# Fitting a minibinder to a DUF4280 protein surface

A surface made mostly of loops poses a mixed chemical problem: nonpolar groups need covering, while any polar atoms buried with them need hydrogen-bond partners. Here that surface belongs to a DUF4280 domain-containing protein from Thermoleophilia, and its partner is a 75-residue minibinder. Every structure and binding effect described is a computational prediction, not a measurement.

Target sequence: MPPIVTTNATIMCVHGGQVMLVPKQTQVTIQGGSVLCEGDLSGAPIVGCALAPSPGTKPCTTVISTLPGSSAPTVSVLGRPVLLATLSGMTDAVPPGTIMVASPGQATVQA

Starting binder: NNLNASSDEERRKSLIRQIRRYEKFIKIVSGIIARYKRMLREGSEYPEFIKAQLEQDKKLLRMLKQRLKEAKAAL

Here is the predicted structure of the unmutated complex.
């Protein structure tokens, strides 16, 4: 069972950019980090993507969405499924970019 | 109200981590902005693409600075 992802996580695009983590709830925390849930990463800024702008390339600047299977089917916080360390997602880059969890922010609570 | 030192200590530790993250992001974005400005000065092949991303990063920098200010004020 993968760990639940918190705001202490590091989430990166394939080009080395980091996703800016802003939780939609701060009531439920694990080890000082707010739990991230389905929908929390959509629209999140990406900082430091290494792609250069050109006619055929656009760097990652924003997470579009997480992909199916990114959240726990049976664990929710305030009515929203929690995100898991195995999540993946799409960015606004050209060609399309992806994101993944480099570090989940905690490792003791799993779903 | 809950004023025990343990609870307040965890809140302050979390806030300090958030402040450090914003400071790091500001350095990264400022470096990218400087690089794009240099590329435009040196005659980039694709200046309109660089200019578009430069404007996006300037907006991001302003937002990061505002969030850092708010986080420090909450400390």

The binder presents two helices and a connecting loop. Helix 1 runs past target Asn8, Gln18 and Val47, the loop meets target Pro55, and helix 2 returns over target Pro53, Pro45 and Met20. Edits always refer to the binder. Each mutant is made from, and compared with, the best design so far, called the incumbent.

## The central contacts and the connecting loop

Against the target, the F25Y/I50V mutant is predicted to perform better than the starting design. In helix 1, Phe25 lies against target Gln18 and Val47, whereas Tyr25 covers target Met20 and hydrogen-bonds to the backbone of Leu21. In helix 2, the shorter Val50 only grazes target Pro53. The added hydroxyl is a plausible benefit, but the whole binder shifts and neither edit is tested alone. Both carry forward.

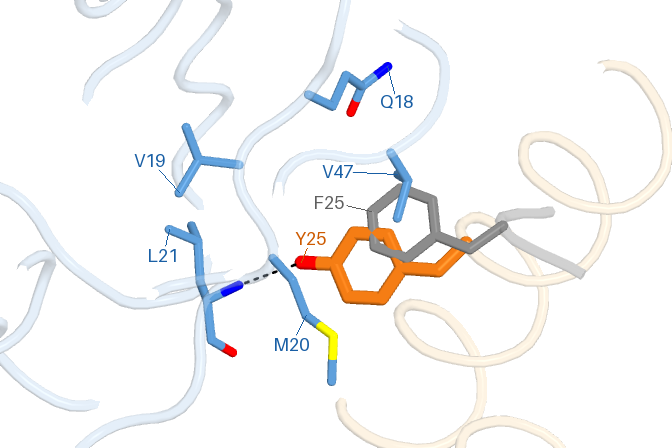
F25Y near target Gln18, Met20, Leu21 and Val47, with the old side chain gray, the new one orange and target residues blue. Throughout, dashed lines are the polar contacts of just the one model drawn; the text goes by what most predictions agree on, which may be fewer bonds.

The K24N/Y46L mutant is a much weaker predicted hit than the incumbent. Beforehand, Lys24 of helix 1 hydrogen-bonds to target Gln18, and Tyr46 of the loop rests on target Ser54 and Pro55. The mutant cannot be placed reliably, and either the shorter reach of asparagine or the missing ring could be responsible.

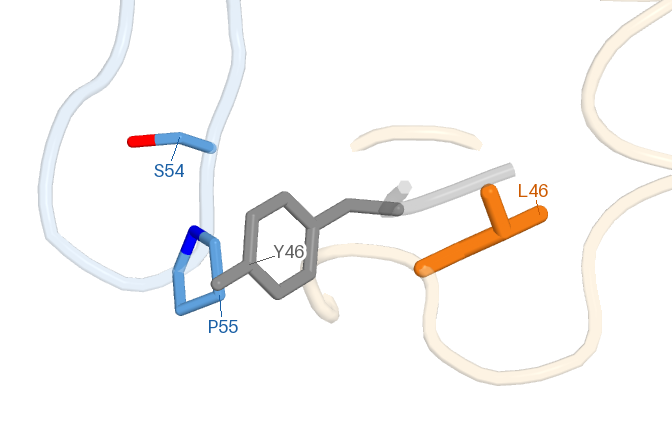
Y46L beside target Ser54 and Pro55.

Judged against the incumbent, Y46H diminishes predicted binding. Histidine still touches target Ser54 and Pro55. Aromatic faces stack well on proline, and this smaller, more polar ring probably does so less effectively.

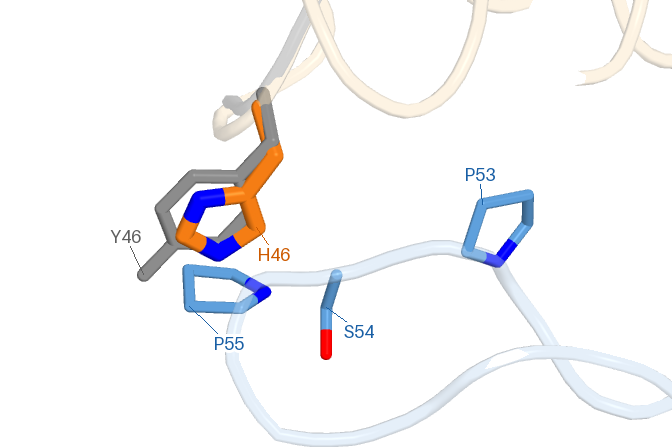
Y46H beside target Pro53, Ser54 and Pro55.

With Y46D in place, predicted binding is far weaker than for the incumbent. No dependable binding arrangement emerges. Aspartate offers a charge and little nonpolar surface where tyrosine covers target Pro55, supporting the inference that this position needs a broad ring.

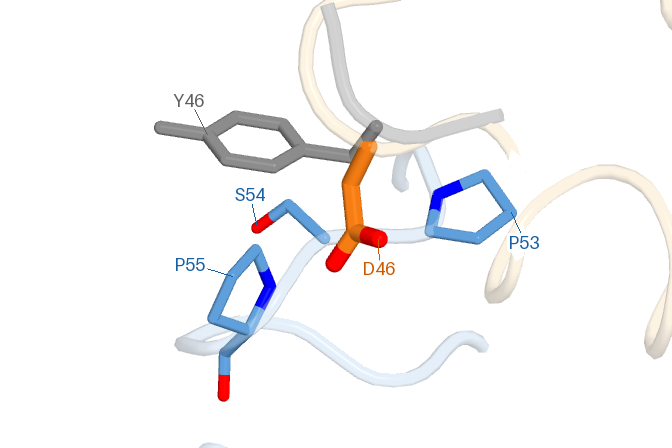
Y46D laid onto the incumbent's pose, near target Pro53, Ser54 and Pro55.

## The faces of the two helices

The N4R/S6M/I32K mutant is predicted to outperform the incumbent. All three edits lie in helix 1. Position 4 has no persistent target contact before or after, and Met6 only brushes target Thr26. Lys32 keeps isoleucine's contact with target Gly48 and adds a hydrogen bond to the backbone of Cys49, as suits a hydrocarbon stem ending in an amine. This mutant does not separate the contributions, and all three edits are retained.

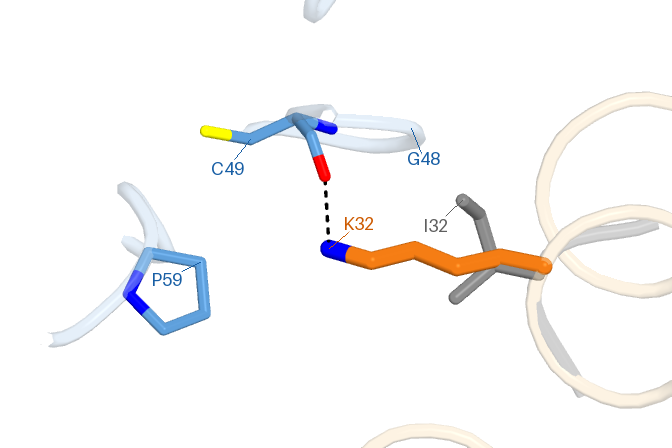
I32K near target Gly48, Cys49 and Pro59.

Q53M gives a weaker predicted hit than the incumbent. In helix 2, glutamine and methionine both lie against target Pro53 and Pro59, so the contacts do not explain the decline. A polar tip may be preferable here.

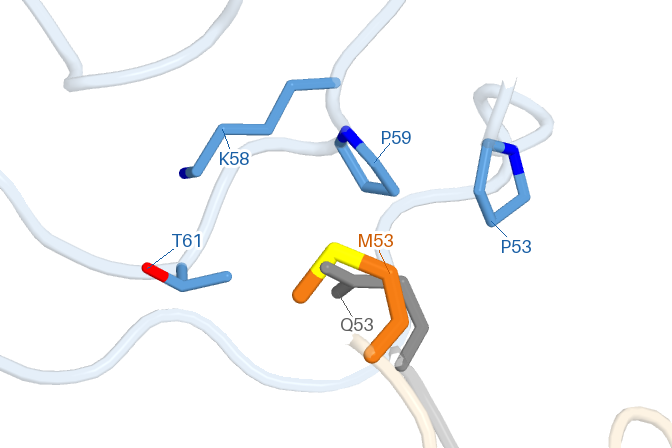
Q53M among target Pro53, Lys58, Pro59 and Thr61.

Relative to the incumbent, R21Y/Y22W/I28V sharply reduces predicted binding. In the incumbent's helix 1, Arg21 skims target Thr7, Leu21 and Pro23, Tyr22 touches target Met20, and Ile28 touches target Val47. The mutant's placement is uncertain. Adjacent bulky rings may crowd the interface, but no single edit can be blamed.

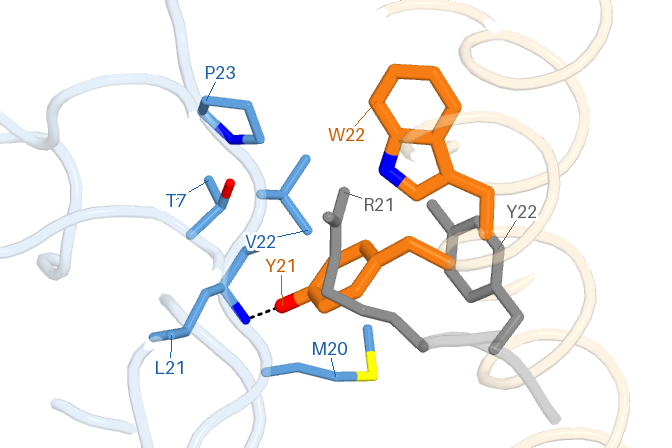
R21Y/Y22W near target Thr7, Met20, Leu21 and Pro23.

With R17S/Q53L/Q56R, modelled binding falls far below the incumbent's. The edits remove Arg17, which hydrogen-bonds from helix 1 to the backbone of target Gly32; Gln53, which meets target Pro53 and Pro59; and Gln56, which hydrogen-bonds from helix 2 to target Thr61. No reliable complex remains to show which loss matters.

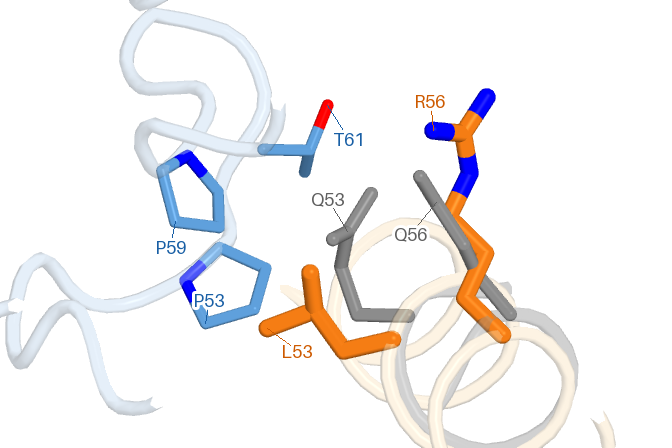
Q53L/Q56R laid onto the incumbent's pose, near target Pro53, Pro59 and Thr61.

The K32I form is predicted to perform far worse than the incumbent. Isoleucine still touches target Gly48 but cannot hydrogen-bond to Cys49, and binder Arg67 also leaves target Met20. This reversion isolates position 32 and suggests that lysine supplies much of the earlier triple mutant's gain.

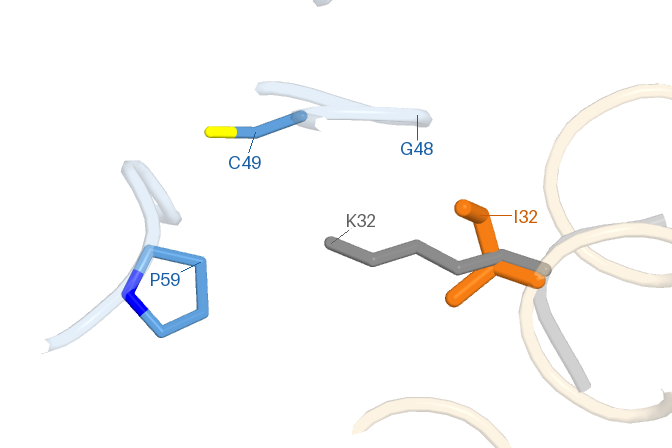
K32I near target Gly48, Cys49 and Pro59.

## Positions 21 to 28 and the loop

R21Q yields a weaker predicted hit than the incumbent. Glutamine replaces arginine's glancing contacts with a hydrogen bond to the backbone of target Thr7, while binder Lys32 loses touch with target Gly48. A new hydrogen bond is no guarantee of improvement: arginine's length or charge may be worth more.

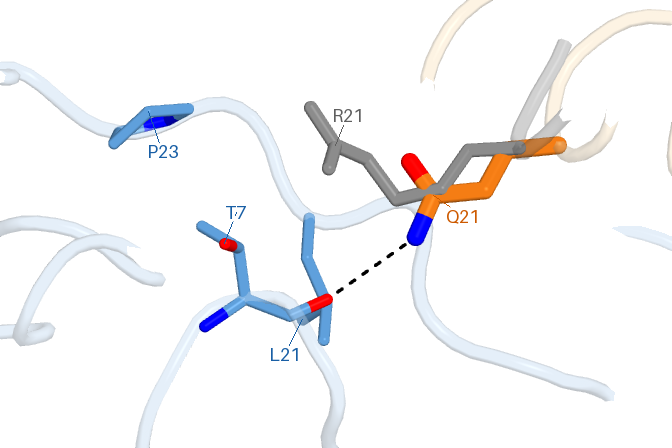
R21Q near target Thr7, Leu21 and Pro23.

Compared with the incumbent, Y25M/I28V lowers predicted binding. Met25 preserves the contacts with target Met20 and Val47 but lacks tyrosine's bond to the Leu21 backbone. Val28 still reaches target Val47. Elsewhere, binder Arg17 and Arg21 gain bonds to target Asn8, while binder Lys24 and Val29 lose target Gln18 and Val47, respectively. Either edit could drive the decline.

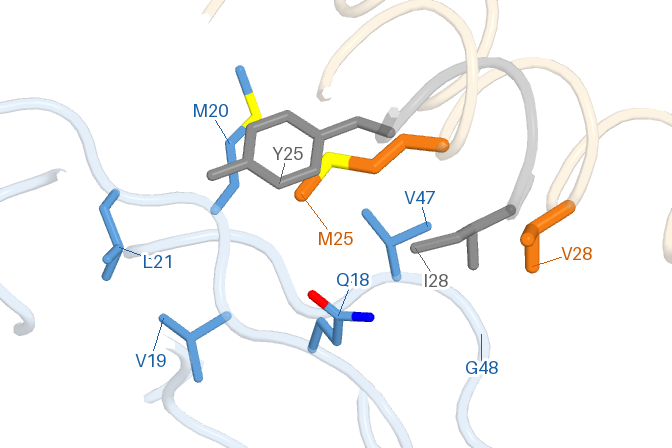
Y25M/I28V near target Gln18, Met20, Leu21 and Val47.

With I28Y/Y46I in place, binding is expected to be far weaker than for the incumbent. The edits put a large ring where Ile28 meets target Val47 and remove the ring covering target Pro55. The model finds no convincing placement. The result fits the earlier losses at position 46, although crowding at position 28 may contribute.

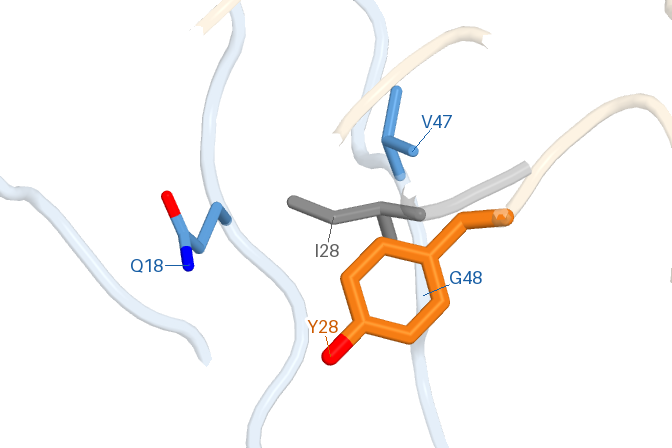
I28Y near target Gln18, Val47 and Gly48.

The R21D form is predicted to fare far worse than the incumbent. Arginine touches the target only lightly here, yet with aspartate the complex is no longer modelled reliably. A short, negative side chain is probably ill suited to the backbone carbonyls around target Thr7 and Leu21.

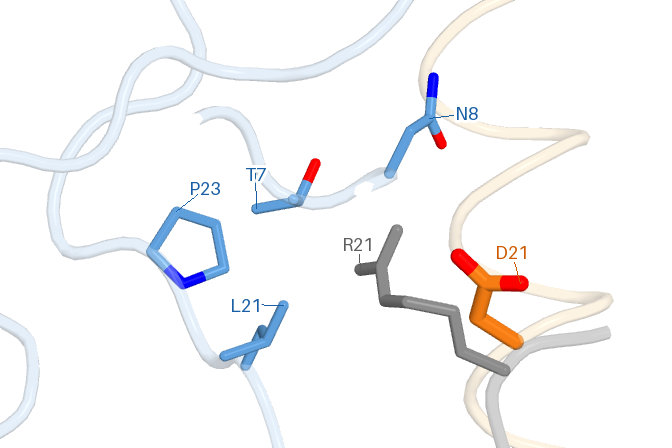
R21D near target Thr7, Asn8, Leu21 and Pro23.

## Helix 2

L64T makes a much stronger predicted hit than the incumbent. Both leucine and threonine touch target Met20, and binder Arg67 loses its contact with that residue. These contacts do not account for so large a gain, though a smaller side chain may let the helices settle more comfortably around the methionine. Thr64 is kept.

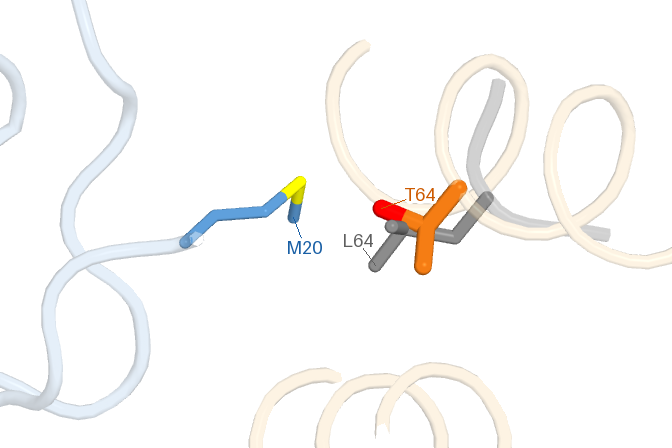
L64T beside target Met20.

Judged against the new incumbent, Q53E improves predicted binding and is also kept. Glutamate retains the contacts with target Pro53 and Pro59. Binder Ile28 gains target Gln18, while binder Met6, Tyr22 and Tyr25 lose target Thr29, Met20 and Val47, respectively. Attraction to nearby target Lys58 could explain why glutamate does better than glutamine and methionine, although no salt bridge is seen.

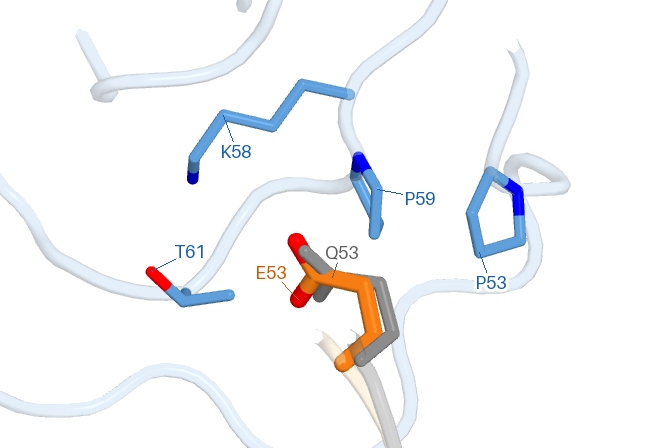
Q53E among target Pro53, Lys58, Pro59 and Thr61.

## The target's Val47 to Pro55 loop and its neighbors

With I28M/K32L/Y36R, predicted binding is far weaker than for the incumbent. These helix 1 positions previously meet target Gln18 and Val47, Gly48 and Cys49, and Pro53, in that order. The mutant has no trustworthy placement. Leucine cannot supply the Cys49 hydrogen bond, a likely cost, but the other edits may also matter.

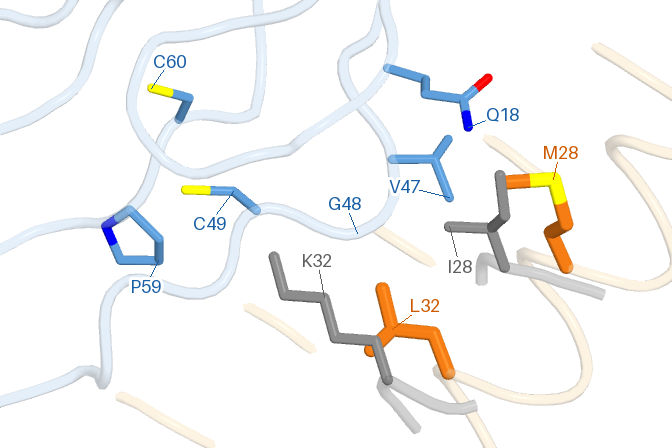
I28M/K32L near target Gln18, Val47, Gly48 and Cys49.

Against the target, the K32R form is predicted to perform far worse than the incumbent. Arginine keeps the bond to target Cys49 but loses contact with Gly48. Binder Arg21 and Tyr25 also lose their bonds to target Leu21, with Arg21 bonding to the Thr7 and Asn8 backbone instead. Taken with K32I, this suggests that position 32 must provide both close packing and a hydrogen bond.

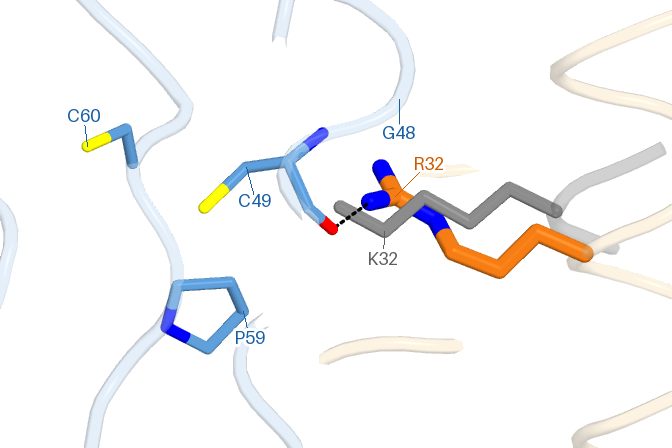
K32R near target Gly48, Cys49, Pro59 and Cys60.

R21Y/Y36W is a much weaker predicted hit than the incumbent. By this stage, Arg21 lies against target Thr7 and bonds to the Leu21 backbone, while Tyr36 rests on target Pro53. The mutant's position cannot be established. Both mutants containing Tyr21 fare badly, but neither isolates it.

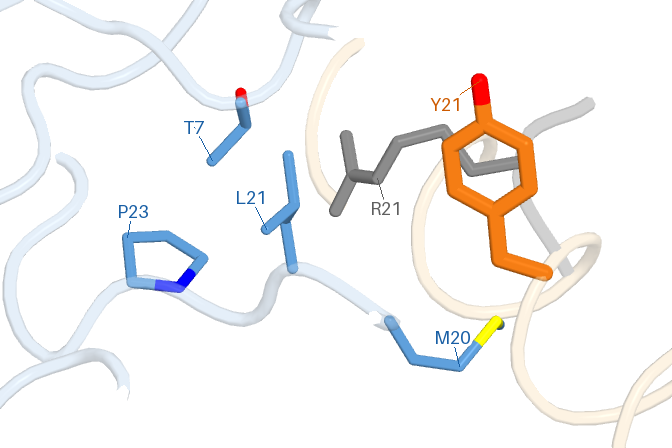
R21Y near target Thr7, Met20, Leu21 and Pro23.

Judged against the incumbent, F49P leaves predicted binding about the same. Proline in helix 2 keeps phenylalanine's contacts with target Pro53, Ser54 and Pro55, suggesting that a compact nonpolar ring suffices. Binder Arg21 and Tyr25 lose their bonds to target Leu21, perhaps offset by new bonds from Arg17 to target Asn8 and Arg21 to target Thr7. Phe49 stays.

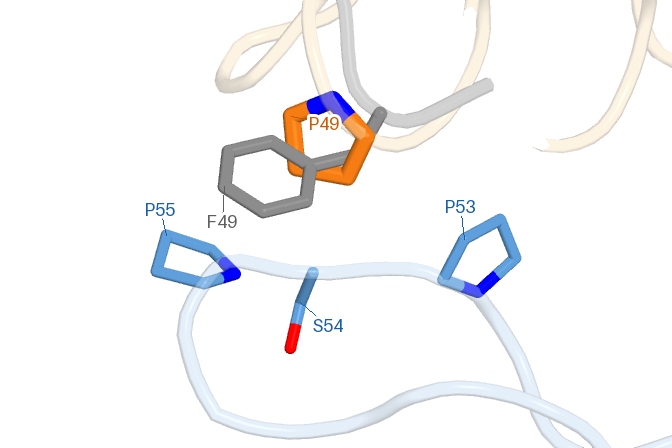
F49P beside target Pro53, Ser54 and Pro55.

## What the target asks of a binder

The best design overall carries N4R/S6M/F25Y/I32K/I50V/Q53E/L64T. It is predicted to bind far better than the starting design, and its interface is modelled with confidence.

Final binder: NNLRAMSDEERRKSLIRQIRRYEKYIKIVSGKIARYKRMLREGSEYPEFVKAELEQDKKLLRMTKQRLKEAKAAL

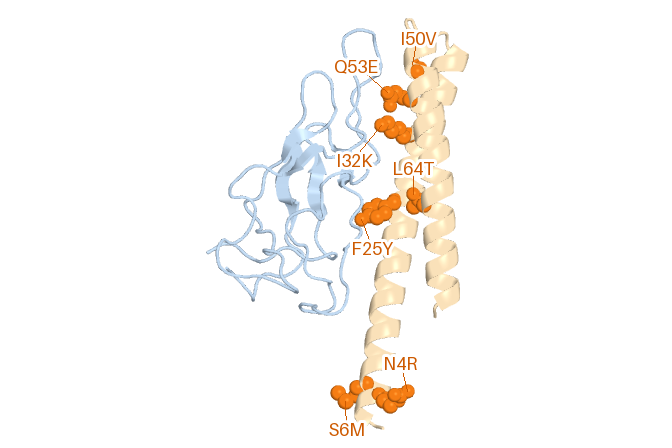
The final complex, with the target pale blue, the binder pale orange and side chains that differ from the start as orange spheres.

On helix 1, the predictions favor side chains that combine packing with hydrogen bonds to the target's backbone. The clearest are Lys32, at target Gly48 and Cys49, and Arg21, at target Thr7 and Leu21. Tyr25 plays a similar role at target Met20 and Leu21, though it is never tested alone. In the loop, they favor the broad ring of Tyr46 over target Pro55. On helix 2, they favor acidic Glu53 beside target Pro53 and Pro59, and small Thr64 beside target Met20, while position 49 tolerates either phenylalanine or proline.

Less directly tested support comes from binder Ile28 and Val29 on target Val47, Tyr36 on target Pro53 and Leu60 on target Pro45, with hydrogen bonds from Lys24 to target Gln18 and Gln56 to target Thr61.

The predictions argue against isoleucine or arginine at position 32, glutamine or especially aspartate at 21, histidine or especially aspartate at 46, and methionine at 53. Added bulk along helix 1 also fares poorly, although it appears only in combined edits.